# Side-chain preferences of a minibinder against ribosomal protein bS6

The target was bS6, a protein of the small subunit of the bacterial ribosome. Its binding site comprised a β-sheet face, an adjoining loop and a lysine on a neighboring helix.

Target sequence: MMKNYENLLILDPGLGEEEVNKEIAGIAETVSKYKGKVETTNIWGKRVFAYPIKEKNEGFYVLLGMKLLPESIGKIKKELDLKSKILRYSILNKD

Starting minibinder, 86 residues: MPLKVTLEEAENFLRELMSAVKKGDFSQKTVKKYFKKLLELQMPVPEEELKELKKKMPNGEKFIGALTDAAMGAITLIEEAEEAEQ

Predicted starting complex, target first:
């Protein structure tokens, strides 16, 4: 059965707003491929406060509310791992 | 060689941070609460990152953002450690 998840993502700080929206759309396509749906999008915005990771001191924080089949999580994660503009992500069960 | 913190504990910690962000709660009370909890749980955050987090504590919004990223990285390390034990 479908369950509710939150997907917190940190995207490449070099992206403009249009590029961030494009990345979100690409994630939504990936989710739909596995029969899920992105239901809400909350763009926190570009945050200068990102602590030093080896390569970046900031990023775009995006929070997606999603309905996913639990068995699809692993496959979705594998596809997200291939997206070079996603610096980090976490998918947490909301239910 | 298991880490002291469990994946469930680390995920709950991140959920609490996300809730604070949604509420816009960047108060110094919240900052101190979560820094203390990070240490109590022994979240696997490198020493250099802990030093940088500490510097950000006076600015709650910067601190909570940086701590969120650190928690996400720590969760990844915990997941890898649990996989290695299987």
């Amino acid at each position: 059965m479908m369950k509710n998840y939150e997907n917190l993502l940190i995207l490449d700080p070099g992206l403009g707003e249009e590029e961030v929206n494009k990345e979100i759309a690409g994630i939504a396509e990936t989710v739909s491929k596995y029969k899920g749906k992105v239901e809400t999008t909350n763009i926190w915005g570009k945050r200068v406060f990102a602590y030093p990771i080896k390569e970046k001191n900031e990023g775009f924080y995006v929070l997606l509310g999603m309905k996913l089949l639990p068995e699809s999580i692993g496959k979705i994660k594998k596809e997200l791992d291939l997206k070079s503009k996603i610096l980090r992500y976490s998918i947490l069960n909301k239910d | 060689m298991p880490l002291k913190v469990t994946l469930e504990e680390a995920e709950n910690f991140l959920r609490e941070l996300m809730s604070a962000v949604k509420k816009g709660d960047f108060s110094q009370k919240t900052v101190k609460k979560y820094f203390k909890k990070l240490l109590e749980l022994q979240m696997p955050v490198p020493e250099e990152e802990l030093k940088e987090l500490k510097k950000k504590m006076p600015n709650g919004e910067k601190f909570i953002g940086a701590l969120t990223d650190a928690a996400m990285g720590a969760i990844t390390l915990i997941e890898e450690a649990e996989e290695a034990e299987q």

In the starting design, binder helices 1 and 4 lay against the sheet, and helix 3 lay beside the target loop containing F49, A50 and Y51. Each step mutated the template, meaning the best design up to that point, and was compared with it. Mutations were carried forward only where stated. All structures and changes in binding were computed predictions, and none was checked by experiment.

## The sheet face

M72→I, in binder helix 4, was predicted to weaken binding greatly. The methionine had rested against target L8, I10, R88, Y89 and S90, whereas the variant could not be placed reliably on the target. A shorter, β-branched side chain probably could not follow this surface as flexible methionine did.

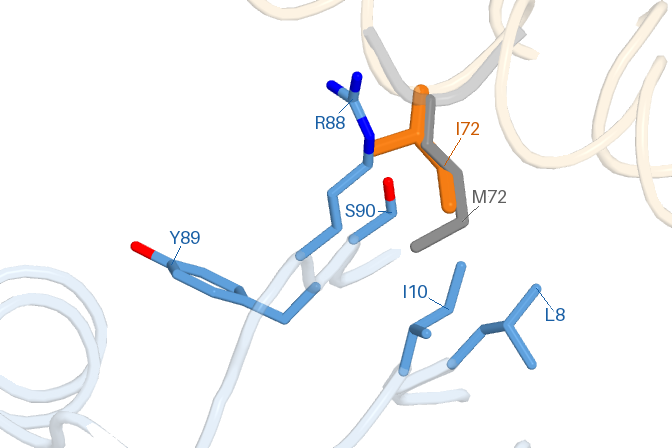
M72→I, laid onto the earlier design's pose, with the old side chain gray, the new one orange and target L8, I10, R88, Y89 and S90 blue. Throughout, dashed lines are the polar contacts of just the one model drawn; only those that persist from model to model count as bonds in the text.

M18→F, in helix 1, was strongly disfavored by the calculation. Binder M18 had contacted target E6, L8 and L92, and with phenylalanine no dependable binding arrangement emerged. Both residues are hydrophobic, which suggested that the bulk and rigidity of the ring were the difficulty.

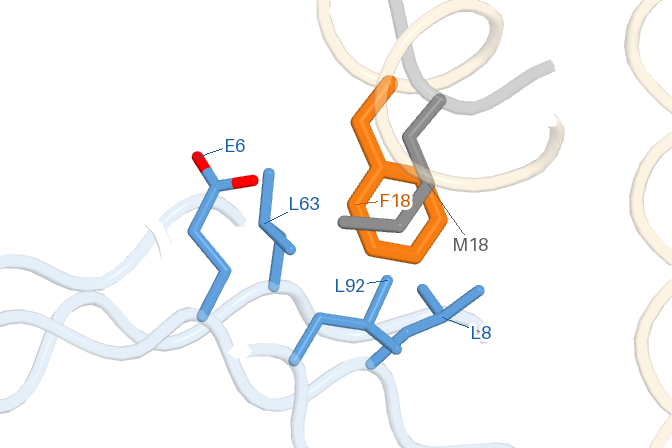
M18→F with target E6, L8, L63 and L92.

## The target loop and its adjoining strand

K62→A, in helix 4, left predicted binding essentially unchanged. The lysine had made no persistent contact, and the alanine only grazed target V48, so little appeared to be lost or gained. The template kept K62.

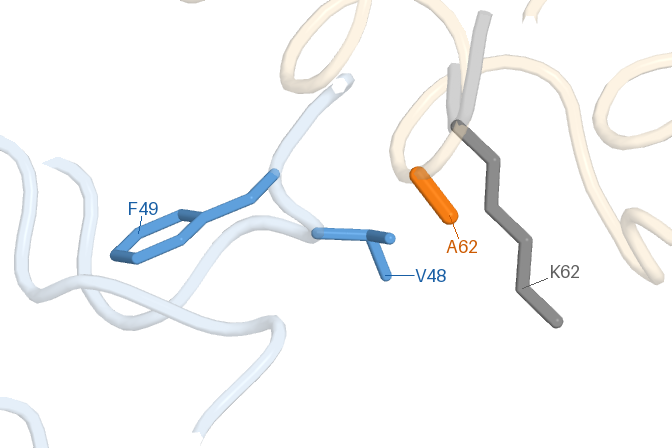
K62→A with target V48 and F49.

With K56→M, in helix 3, predicted binding was much stronger. The lysine had merely brushed target F49, while methionine settled against target A50. Binder K62 and A66 also gained contacts with target V48 and F49, respectively. Exchanging a charged side chain for a nonpolar one plausibly helped helices 3 and 4 close around this hydrophobic stretch. This variant became the template.

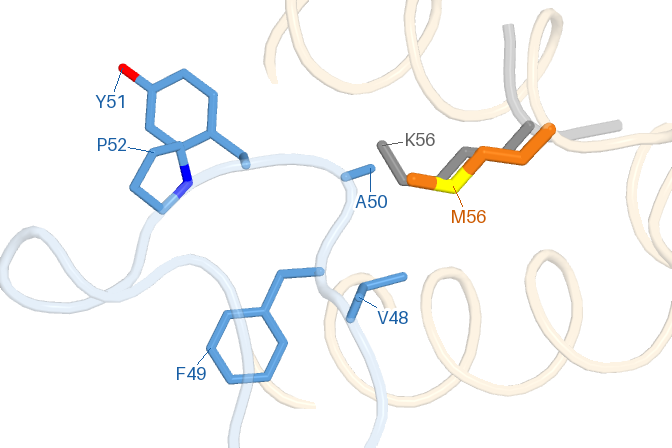
K56→M with target V48, F49, A50, Y51 and P52.

E52→M, one turn earlier in helix 3, was expected to reduce affinity sharply. Glutamate and methionine both lay against target A50, so the contacts did not explain the loss. Added hydrophobicity near this loop was evidently no guarantee of improvement.

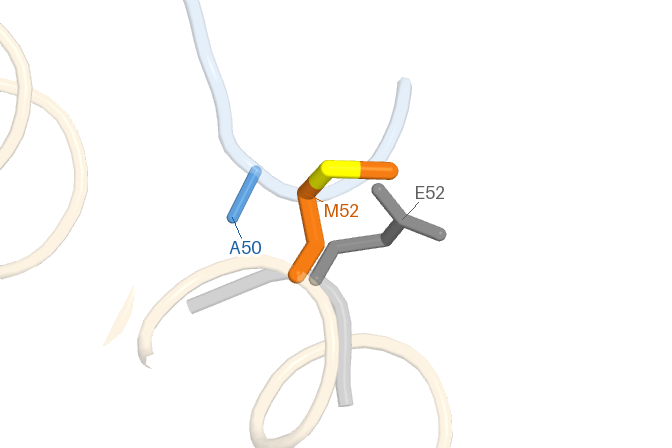
E52→M with target A50.

The calculation disfavored E61→Q, in helix 4. The glutamate had lain along target R47 and formed a salt bridge with it, but glutamine kept only a marginal contact. Because the two side chains are similar in size, the missing negative charge was the likely cause.

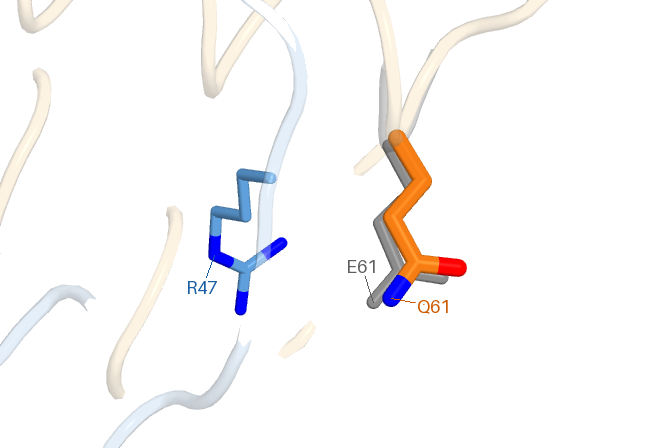
E61→Q with target R47.

For A66→Q, also in helix 4, predicted binding was far weaker. The alanine had fitted against target F49 and A50, and the variant's position on the target was uncertain. A space suited to a methyl group probably could not accommodate a longer, polar side chain.

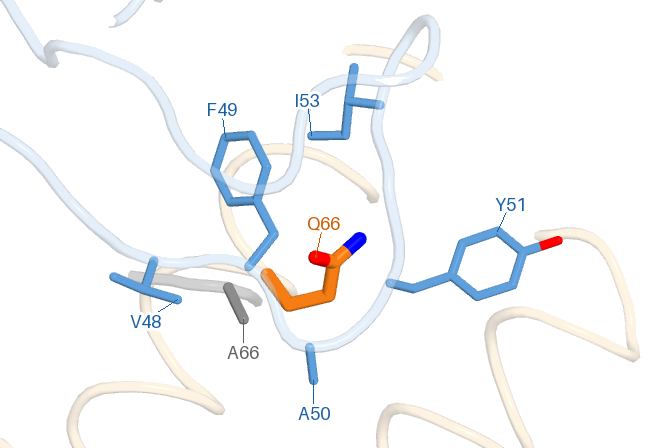
A66→Q with target V48, F49, A50, Y51 and I53.

E49→M, in binder helix 3, was predicted to weaken binding. Glutamate had contacted target A50 and Y51, of which methionine retained only Y51. Farther away, binder M18 lost its contact with target L92, hinting at a shift in how the binder sat.

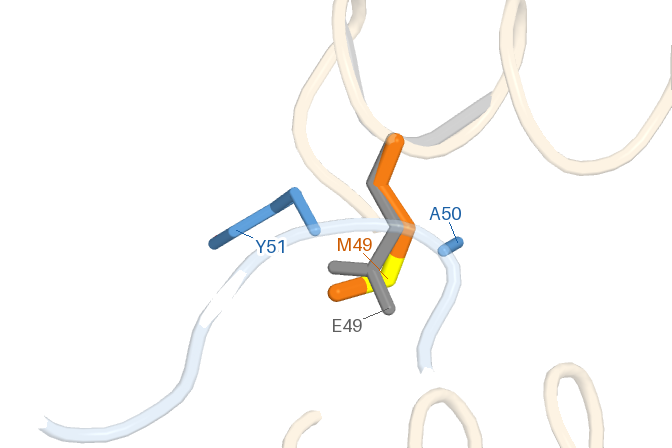
E49→M with target A50 and Y51.

## The C-terminal strand and the loop backbone

R15→E, in helix 1, was expected to reduce affinity greatly. The arginine had formed a hydrogen bond to the backbone of target N93, whereas glutamate only skimmed target L92 and N93. A carboxylate cannot replace arginine as a hydrogen-bond donor, which may have accounted for the loss.

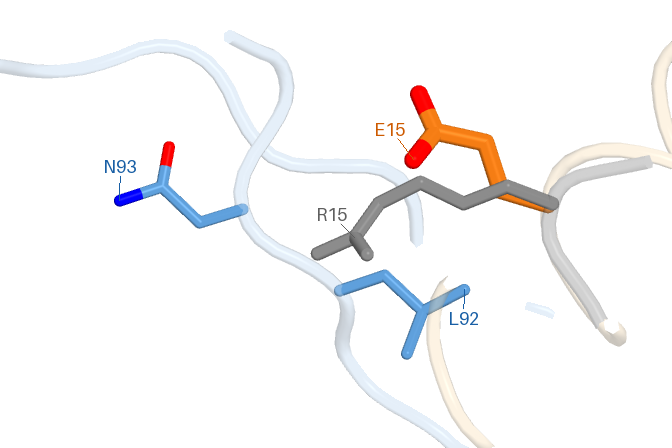
R15→E with target L92 and N93.

With R15→W at the same position, predicted binding was weaker. Tryptophan gave up the backbone hydrogen bond but leaned against target E6, L92 and K94. These contacts may have offered partial compensation, since the penalty was smaller than with glutamate.

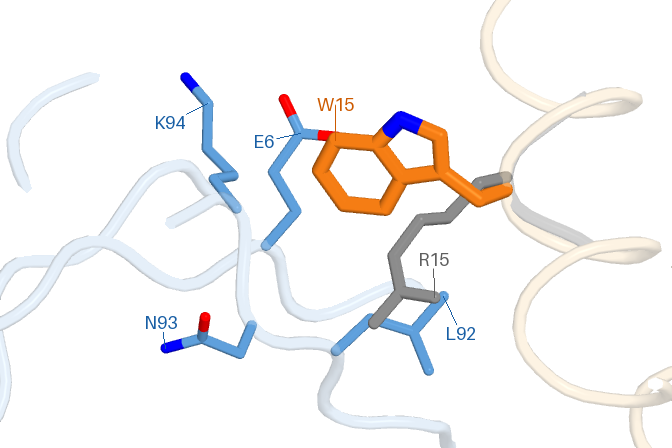
R15→W with target E6, L92, N93 and K94.

E52→S, in helix 3, was favored by the calculation. Serine preserved the contact with target A50 and added a hydrogen bond to its backbone. The short side chain apparently placed a hydroxyl at a suitable distance from the loop, something neither glutamate nor methionine could supply. S52 joined M56 in the template.

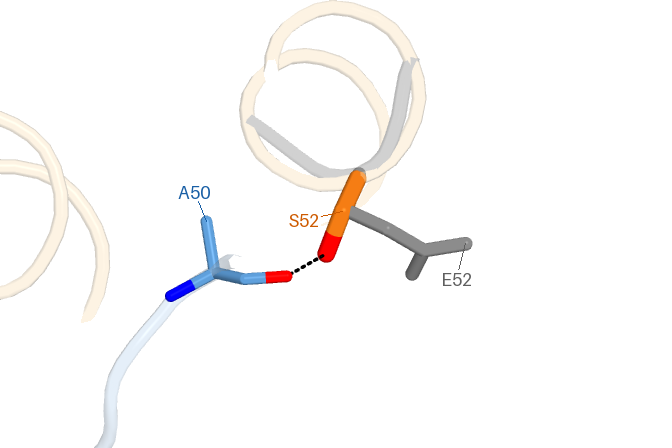
E52→S with target A50.

G73→W, in helix 4, was predicted to weaken binding. Glycine had scarcely reached target R88, while tryptophan lay firmly against it. The added contact did not explain the result, although the large ring might have disturbed an arginine that also met binder D69 and M72.

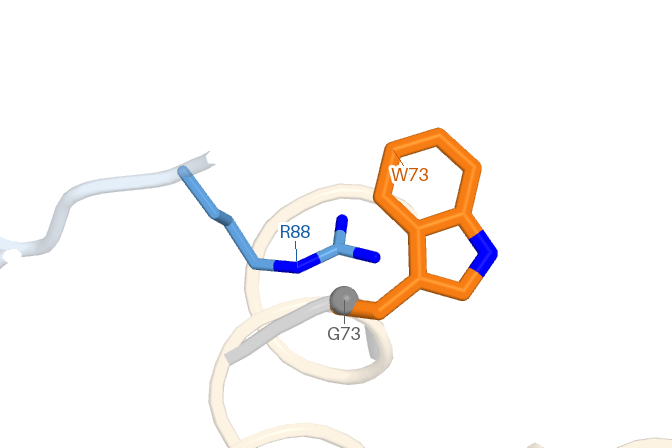
G73→W with target R88.

Predicted binding was much weaker after L53→S, in helix 3. Leucine had rested on target A50, but serine made no lasting contact. The hydrogen bond from binder S52 to the A50 backbone disappeared, and binder A66 and D69 both lost contact with target F49, although D69 gained a backbone hydrogen bond to target R88. The leucine therefore seemed to support the fit of its neighbors around the loop.

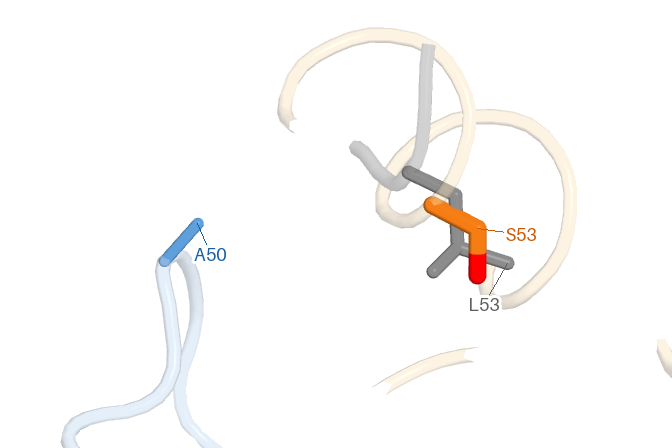
L53→S with target A50.

The calculation strongly disfavored R15→S, in helix 1. Serine formed a hydrogen bond to target K94 in place of the one to the N93 backbone. Binder K22 gained contact with target L63 and was no longer near the like charge of K94, while binder E61 lay more closely against target R47. These seemingly helpful changes apparently could not offset the lost backbone bond.

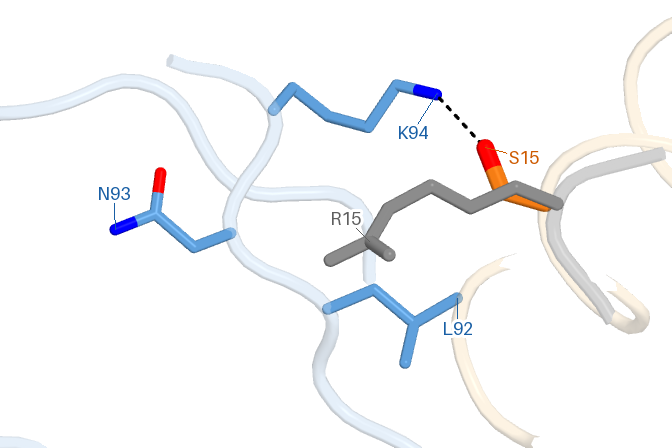
R15→S with target L92, N93 and K94.

## The sheet–loop junction and the interface margins

D69→A, in helix 4, was expected to enhance affinity. Aspartate had contacted target I10 and F49 and formed a salt bridge with target R88. Alanine kept the F49 contact, and a backbone hydrogen bond to R88 replaced the salt bridge. Removing water from a carboxylate beside these hydrophobic residues may have cost more than the ion pair returned. A69 was carried into the template.

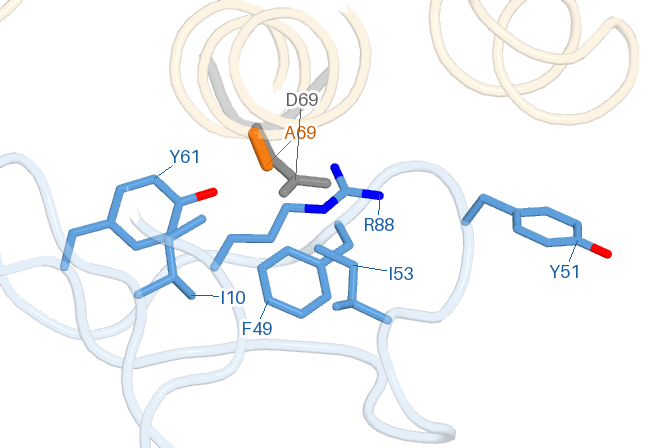
D69→A with target I10, F49, Y51, I53, Y61 and R88.

R15→Q, in helix 1, made no appreciable difference to predicted binding. Glutamine maintained the hydrogen bond to the target N93 backbone and also contacted target L92. Since glutamate, tryptophan and serine had all lost that bond and been disfavored, the bond appeared to matter more than the positive charge. The template retained R15.

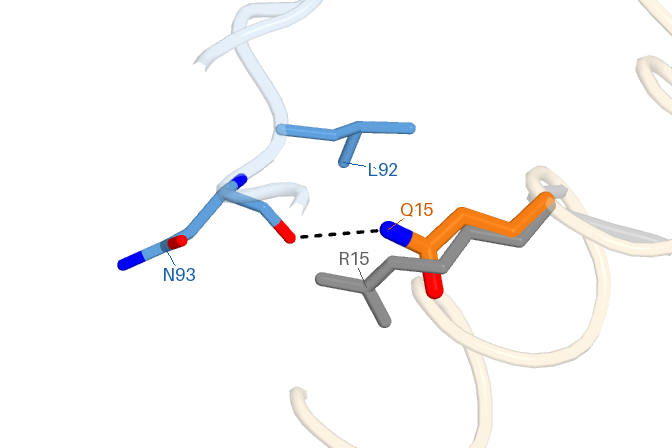
R15→Q with target L92 and N93.

P58→K, in the binder loop between helices 3 and 4, was about neutral in the calculation. Neither residue engaged the target consistently, and the loss of a contact between binder M18 and target L63 brought no evident penalty. P58 stayed in the template.

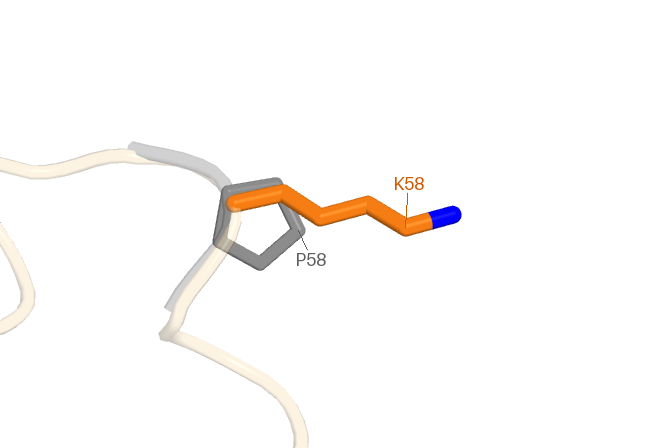
P58→K, with no target residue near enough to be drawn.

L53→K, in helix 3, was predicted to weaken binding severely. Lysine kept only a trace of leucine's contact with target A50. Binder M18, K62 and A66 lost contact with target L63, V48 and F49, respectively, while binder M72 gained target L9. As with serine, a polar replacement seemed unable to sustain the hydrophobic fit around the loop.

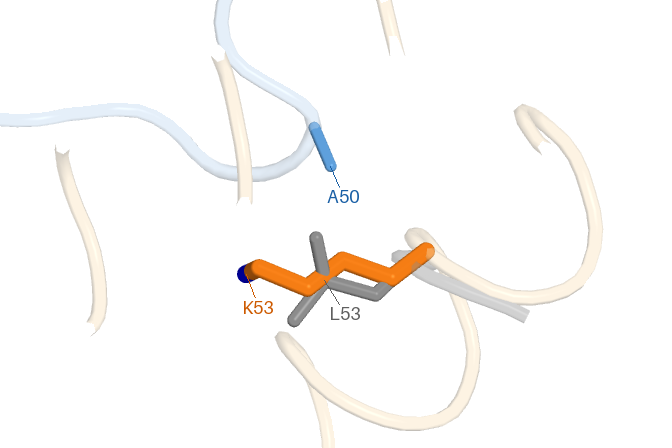
L53→K with target A50.

## The whole interface

The best design carried K56→M + E52→S + D69→A. Its predicted binding was much stronger than that of the starting design, and its interface was modelled with confidence.

Final sequence: MPLKVTLEEAENFLRELMSAVKKGDFSQKTVKKYFKKLLELQMPVPEEELKSLKKMMPNGEKFIGALTAAAMGAITLIEEAEEAEQ

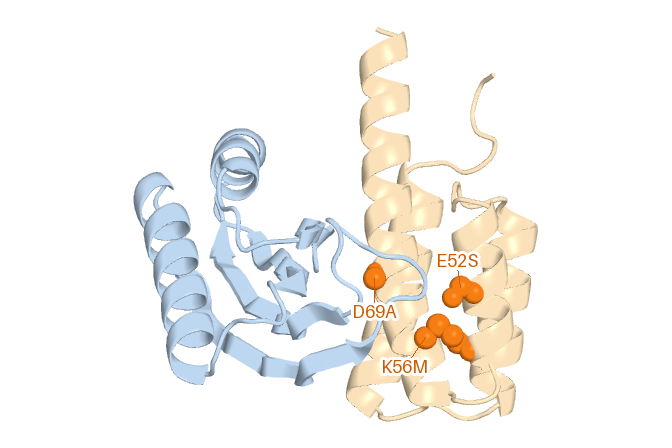
The final complex, with the target pale blue, the binder pale orange and the side chains that differ from the start as orange spheres.

On the sheet, the predictions favored flexible methionines at binder positions 18 and 72, over the surface around target L8. At the edges they favored a hydrogen-bond donor at binder position 15 that could reach the target N93 backbone, either arginine or glutamine, and a negative charge at 61 opposite target R47. Salt bridges from binder K22 and E79 to target E6 and K77 persisted, but their contributions were not tested.

Around the target loop, the calculations preferred nonpolar side chains at binder positions 53 and 56, a small hydrogen-bonding serine at 52, and alanines at 66 and 69 against target F49. Binder positions 58 and 62 tolerated the substitutions tried. The predictions argued against an aromatic ring at 18, β-branching at 72, added bulk at 66 or 73, polar residues at 53, and methionine at 49 or 52. Overall, they favored closely fitting, uncharged side chains along target F49 and A50, even at the price of a salt bridge, together with hydrogen bonds to the target backbone at A50 and N93.